The nanobody covers a largely helical surface of an LXG domain-containing protein, where hydrophobic side chains lie among acidic and basic ones. All the structures and changes in binding described here come from computation, with none measured in an experiment.

Target sequence: MQKYRDIMVQVIDLTSTMIEGTTHMQVLLKEGKFEQSIILFEDVMKAYAAVERSVAPVLVELEQEDVQGQLVKVRESLELVVSAFEKKEFAHSKELLQFGLIPALKKTEAQFTNAFSTYLVS

Starting nanobody: QVQLVESGGGLVQPGGSLRLSCAASGSTLIIYVVGWYRQAPGKQRELVAHIGLRGRTNYADSVKGRFTISRDNAKNTVYLQMNSLKPEDTAVYYCNEPPPPNSEFRRLVSLLPSSWGQGTQVTVSS

Residues are numbered sequentially along each chain, not by an antibody scheme. In the starting model, CDR1 and CDR2 lie around the target's Glu42, Met45, Val82 and Glu86, while CDR3 runs from its Asp43 across to Gln10. Every replacement is in the nanobody, and each round is compared with the current lead, initially the starting design.

Problem: What does Leu29Arg+Leu112Asn do to binding?

Solution: The pair is predicted to weaken binding greatly. In the lead, Leu29 in CDR1 rests against the target's Arg75, Leu78, Glu79 and Val82, and Leu112 in CDR3 against its Gln10, Ala50 and Ser54. Polar side chains may suit these patches poorly, but the variant cannot be placed reliably, so its contacts are unknown.

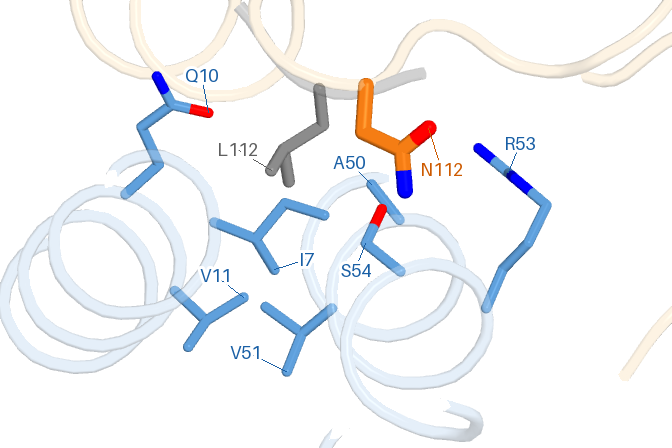
Leu112Asn, with the variant laid onto the earlier pose near Gln10, Ala50 and Ser54; in close-ups the old side chain is gray, the new one orange and target residues blue. Only one of the repeated predictions is pictured each time, with dashes for its possible hydrogen bonds; the text follows the consensus of the predictions, so the two can differ.

Problem: How does Val33Lys+Gly52His fare?

Solution: It is computed to be highly unfavorable. Val33 in CDR1 sits on the target's Met45 and Lys46, whereas lysine only grazes Glu42, perhaps repelled by Lys46. His52 in CDR2 gains a hydrogen bond to the target's Glu42, but the binder's Thr28 and Leu29 both lose Glu79.

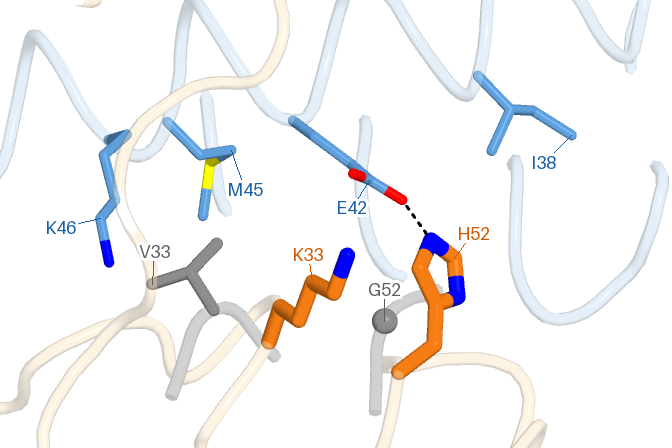
Val33Lys+Gly52His beside the target's Glu42, Met45 and Lys46.

Problem: What follows from Leu53Pro+Ser115Gly?

Solution: Binding is predicted to weaken sharply. Leu53 in CDR2 touches the target's Ile38, Phe41, Glu42, Met45, Val82 and Glu86, and its backbone hydrogen-bonds to Glu42. Proline, shorter and lacking a backbone NH, keeps only Met45 and Val82. Position 115 in CDR3 hardly meets the target either way, making proline the likelier cause.

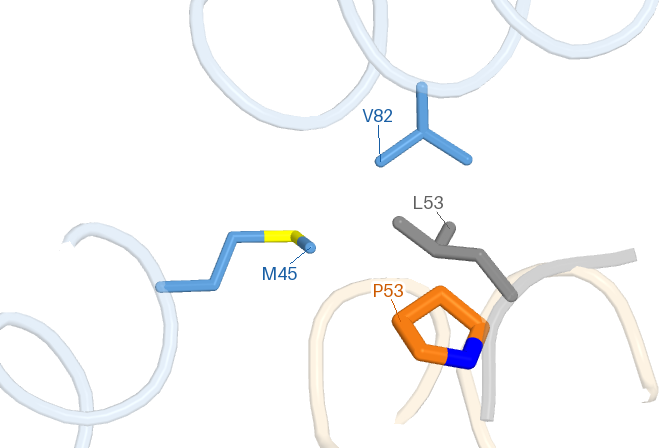
Leu53Pro by the target's Met45 and Val82, with the old binder laid onto the new pose.

Problem: And Val109Glu+Pro113Thr, both in CDR3?

Solution: This is computed to be unfavorable. Val109 lies on the target's Leu14 and Ala50, and Pro113 on its Ile7; neither replacement keeps a stable contact. A carboxylate is probably a poor partner for that nonpolar patch. The binder's Pro100 and Pro101 also lose the target's Asp43.

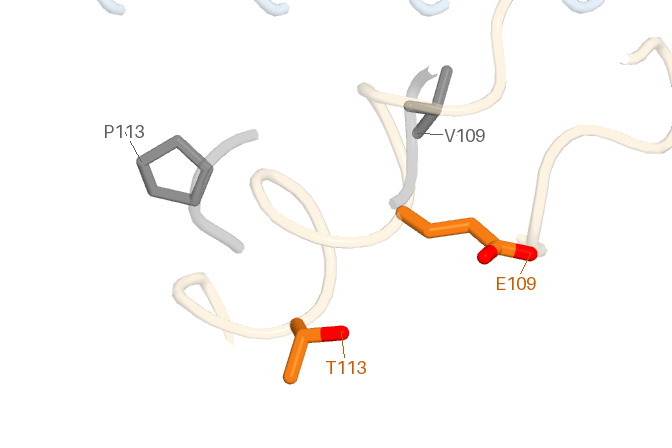
Val109Glu+Pro113Thr, with the old binder laid onto the new pose and no target residue close enough to draw.

Problem: Does Arg54Asn+Glu104His make a difference?

Solution: Predicted binding stays about the same. Arg54 in CDR2 hydrogen-bonds with the target's Glu86 but sits near its like-charged Lys88. Asparagine bonds to Glu35 instead, while the binder's Tyr32 gains a hydrogen bond to Glu86, so gains and losses may cancel. Position 104 in CDR3 only brushes the target's Thr17 in both designs.

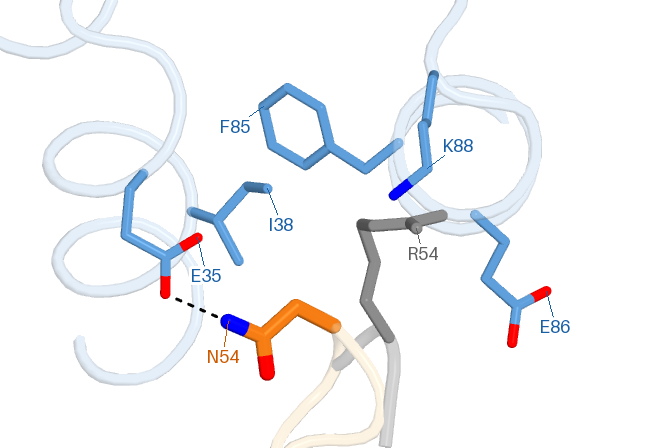
Arg54Asn near the target's Glu35, Glu86 and Lys88.

Problem: What is the effect of Thr28Asn+Val33Tyr in CDR1?

Solution: The pair is predicted to strengthen binding and becomes the current lead. Tyr33 keeps valine's contacts with the target's Met45 and Lys46 and extends to Glu42, while the binder's Leu29 and Tyr32 also reach Met45. Asn28 loses threonine's hydrogen bond to the target's Glu79. A broad ring lying across long side chains plausibly helps, though neither replacement is tested alone.

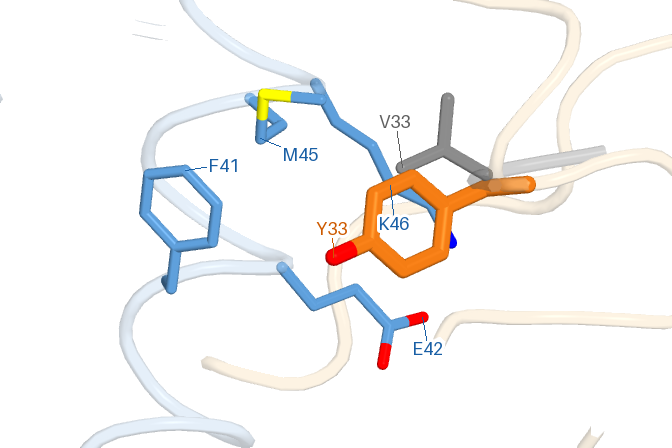
Val33Tyr with the target's Phe41, Glu42, Met45 and Lys46.

Problem: How does this lead respond to Pro98His+Leu108Phe in CDR3?

Solution: The change is computed to be very unfavorable. Pro98's backbone hydrogen-bonds to the target's Lys46, and Leu108 nestles against its Leu14 and Thr17. The variant's position is too uncertain for contacts to explain the loss.

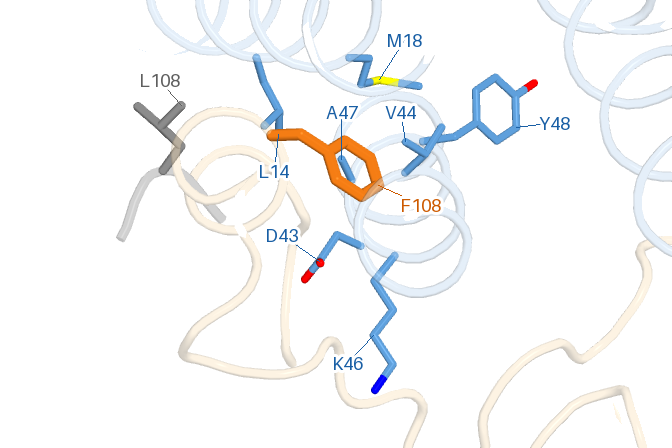
Leu108Phe, with the variant laid onto the earlier pose near the target's Leu14, Met18 and Ala47.

Problem: What about Leu111Tyr alone?

Solution: It is predicted to weaken binding. Leucine and tyrosine at this CDR3 position both lean on the target's Gln10. The larger ring finds no new partner, and the contacts do not reveal why it does worse.

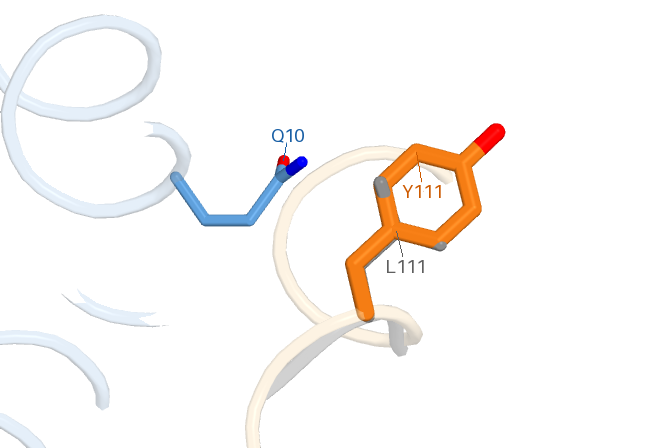
Leu111Tyr next to the target's Gln10.

Problem: Where does Pro100Trp+Leu112Tyr lead?

Solution: A large weakening of binding is predicted. Within CDR3, Pro100 fits against the target's Asp43 and Lys46, and Leu112 against its Gln10, Val11, Ala50 and Ser54. Either ring might crowd the surface, or losing proline might reshape the loop; with no trustworthy model of the complex, the cause stays open.

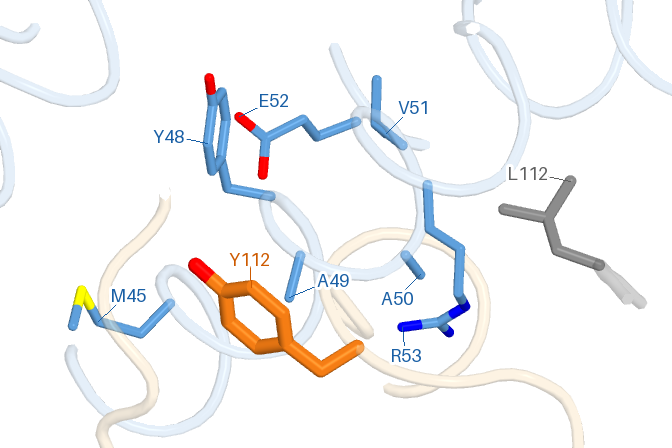
Leu112Tyr, with the variant laid onto the earlier pose near the target's Ala49, Ala50 and Arg53.

Problem: What happens in CDR1 with Leu29Ile+Tyr32Ser?

Solution: The result is computed to be strongly unfavorable. Ile29 retains most of leucine's partners on the target, losing Tyr48. Tyr32 covers the target's Met45 and Val82, which little serine scarcely reaches. Uncovering those hydrophobic residues seems the likelier cost.

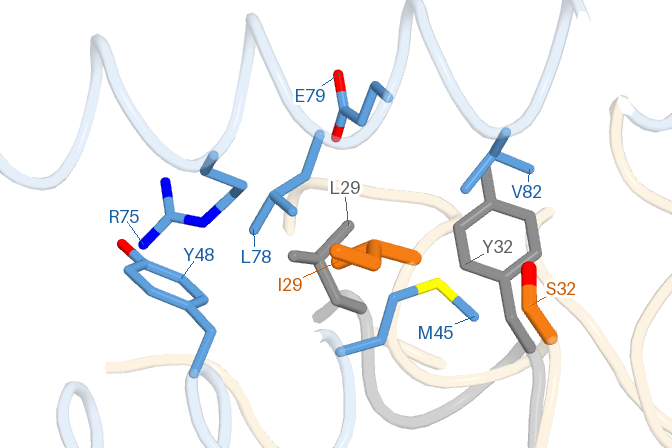
Leu29Ile+Tyr32Ser by the target's Met45, Tyr48, Leu78 and Val82.

Problem: How does Leu53Glu+Pro98Gln compare?

Solution: It is predicted to weaken binding severely. In this lead Leu53 touches the target's Phe41 and Val82; glutamate keeps only Phe41 and brings negative charge near the target's Glu42 and Glu86, a probable mismatch. The neighboring Arg54 loses its backbone bond to Glu86, and Gln98 lacks proline's backbone bond to the target's Lys46.

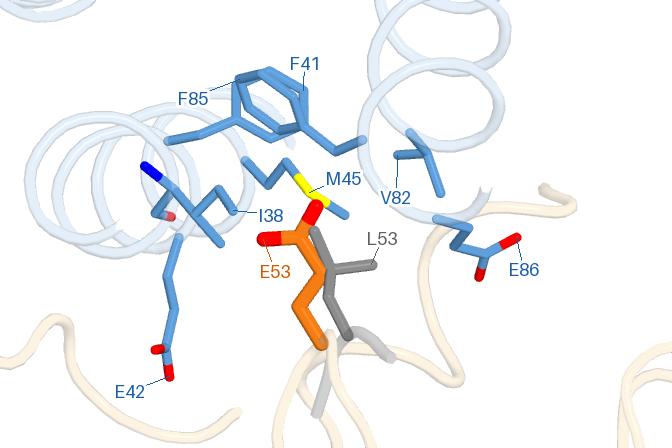
Leu53Glu among the target's Phe41, Glu42, Val82 and Glu86.

Problem: What comes of Phe105Trp+Leu108Tyr in CDR3?

Solution: The computed effect is markedly unfavorable. Trp105 keeps phenylalanine's contacts with the target's Thr17, Met18, Asp43, Val44 and Ala47 and adds Leu14, while Tyr108 trades Thr17 for Asp13. Further along, the binder's Pro99 loses its backbone bond to Lys46 and Pro100 leaves Asp43, suggesting that the added bulk displaces the loop.

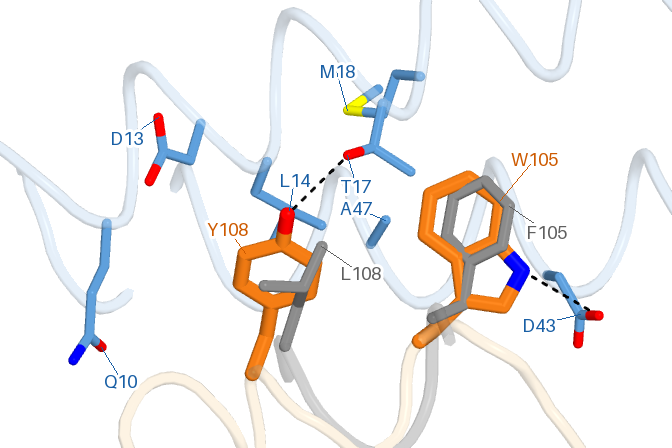
Phe105Trp+Leu108Tyr against the target's Asp13, Leu14, Thr17 and Met18.

Problem: What does Pro101Ser change?

Solution: This replacement is computed to be favorable and joins the current lead. Proline in CDR3 presses on the target's Glu42 and Asp43, whereas serine makes a backbone hydrogen bond to Asp43. Serine has the backbone NH that proline lacks, a likely reason it suits this acidic spot. The binder's Leu53 also regains its backbone bond to Glu42.

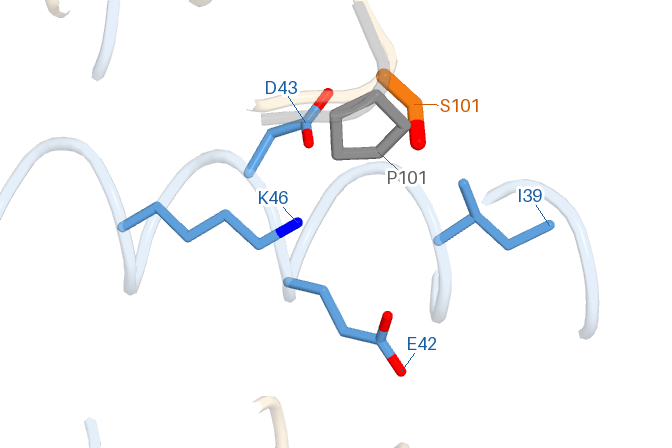
Pro101Ser near the target's Glu42, Asp43 and Lys46.

Problem: Does Phe105Tyr alter the picture?

Solution: Binding is predicted to be essentially unchanged, and the lead stands. The ring stays on the target's Thr17, Leu40, Asp43, Val44 and Ala47. Tyrosine adds a hydrogen bond to Thr17's backbone but loses Met18 and Gly21, apparently an even exchange.

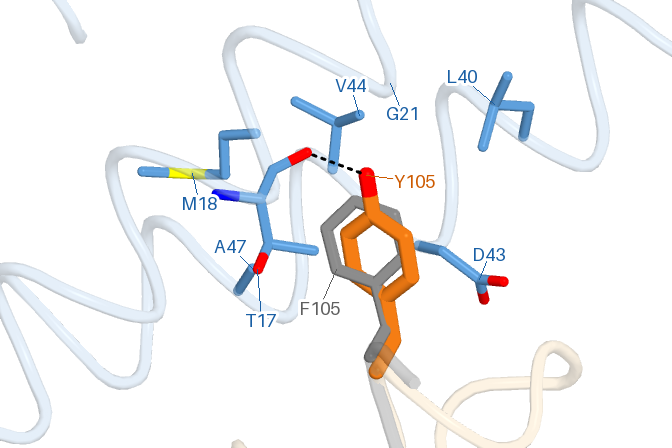
Phe105Tyr with the target's Thr17, Met18, Gly21 and Leu40.

Problem: And Pro98Asp?

Solution: It is computed to be roughly neutral and is not kept. Proline rests on the target's Lys46, and aspartate forms a salt bridge with it. The attraction may only repay the cost of stripping water from the charges and loosening CDR3.

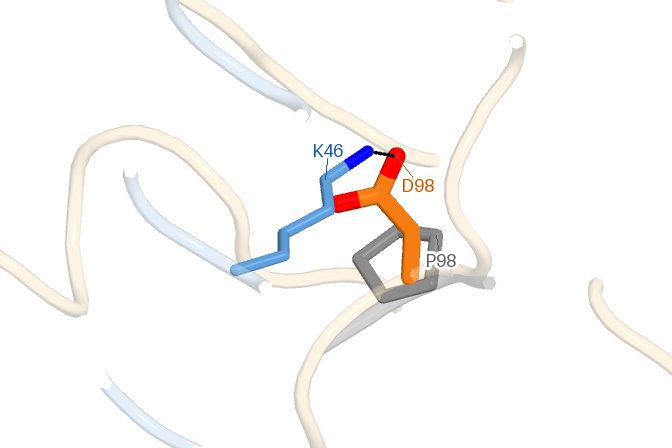
Pro98Asp beside the target's Lys46.

Problem: How does CDR2 take Leu53Phe?

Solution: The replacement is predicted to weaken binding. Phenylalanine keeps the backbone bond to the target's Glu42 and reaches Phe85, but gives up Phe41 and Met45. The binder's Arg54 loses its hydrogen bonds with Glu86. The ring seems to fit this hydrophobic site less well than leucine, disturbing its neighbor.

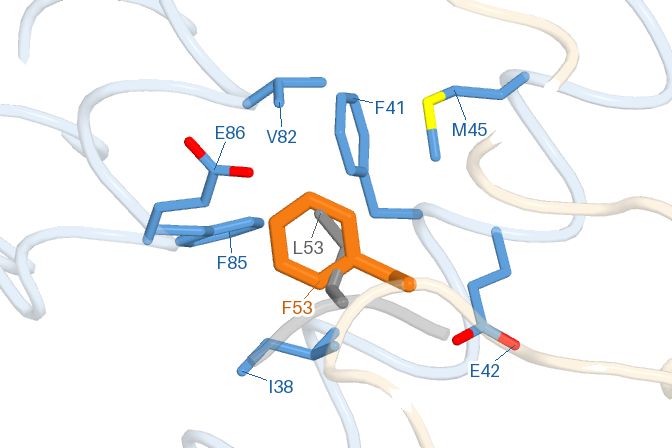
Leu53Phe among the target's Phe41, Met45, Phe85 and Glu86.

Problem: What does Val34Ile+Leu112Tyr bring?

Solution: The pair is computed to be favorable and becomes the lead. Position 34 in CDR1 has no lasting target contact either way. Tyr112 exchanges the target's Val11 and Ala50 for Ile7, keeps Gln10 and Ser54, and hydrogen-bonds to Gln10 and, through its backbone, to Arg53. A ring with a polar tip seems to suit this mixed patch, although Ile34 could contribute indirectly. This also casts suspicion on tryptophan in the earlier Pro100Trp+Leu112Tyr.

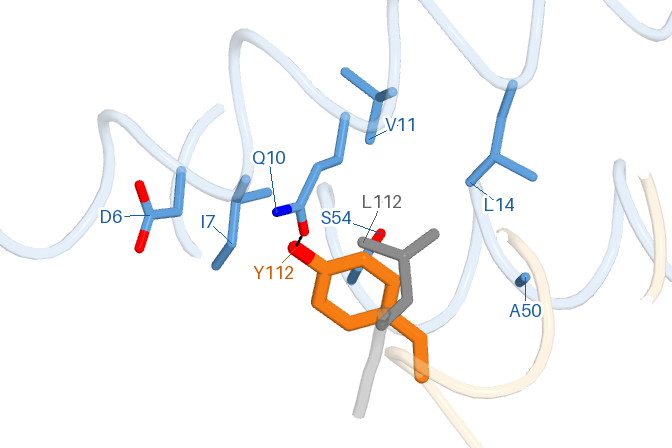
Leu112Tyr by the target's Ile7, Gln10 and Ser54.

The best design overall carries Thr28Asn+Val33Tyr+Val34Ile+Pro101Ser+Leu112Tyr. It is predicted to bind much more strongly than the start, with a confidently modelled interface.

Final nanobody: QVQLVESGGGLVQPGGSLRLSCAASGSNLIIYYIGWYRQAPGKQRELVAHIGLRGRTNYADSVKGRFTISRDNAKNTVYLQMNSLKPEDTAVYYCNEPPPSNSEFRRLVSLYPSSWGQGTQVTVSS

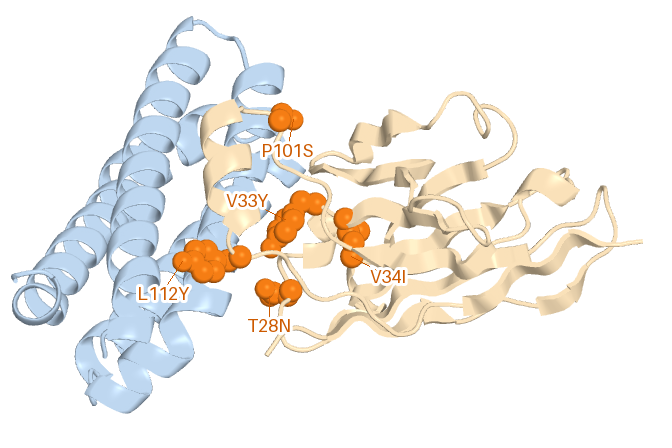
The final complex, with the target pale blue, the binder pale orange and side chains that differ from the start as orange spheres.

Against this target, the predictions favor hydrophobic cover around its Phe41, Met45, Leu78 and Val82, supplied by the binder's Leu29, Tyr32, Tyr33 and Leu53. Leucine is preferred to phenylalanine at 53. At the edges, the binder's Arg56, Arg71 and Glu97 pair with the target's Glu42, Glu86 and Arg53, respectively.

In CDR3, they favor backbone hydrogen bonds to the target's Asp43 and Lys46, with serine rather than proline at 101. Phenylalanine or tyrosine serves at 105, while Leu108, Val109 and Leu111 provide aliphatic contacts. Tyrosine at 112, like that at 33, gains only in a paired round.

The predictions argue against tyrosine at 111 and, less certainly because the evidence comes from pairs, against charges at 29, 33, 53 or 109, serine at 32, proline at 53, and bulky rings at 100 or 108. An extra hydrogen bond or salt bridge is not in itself enough to strengthen predicted binding.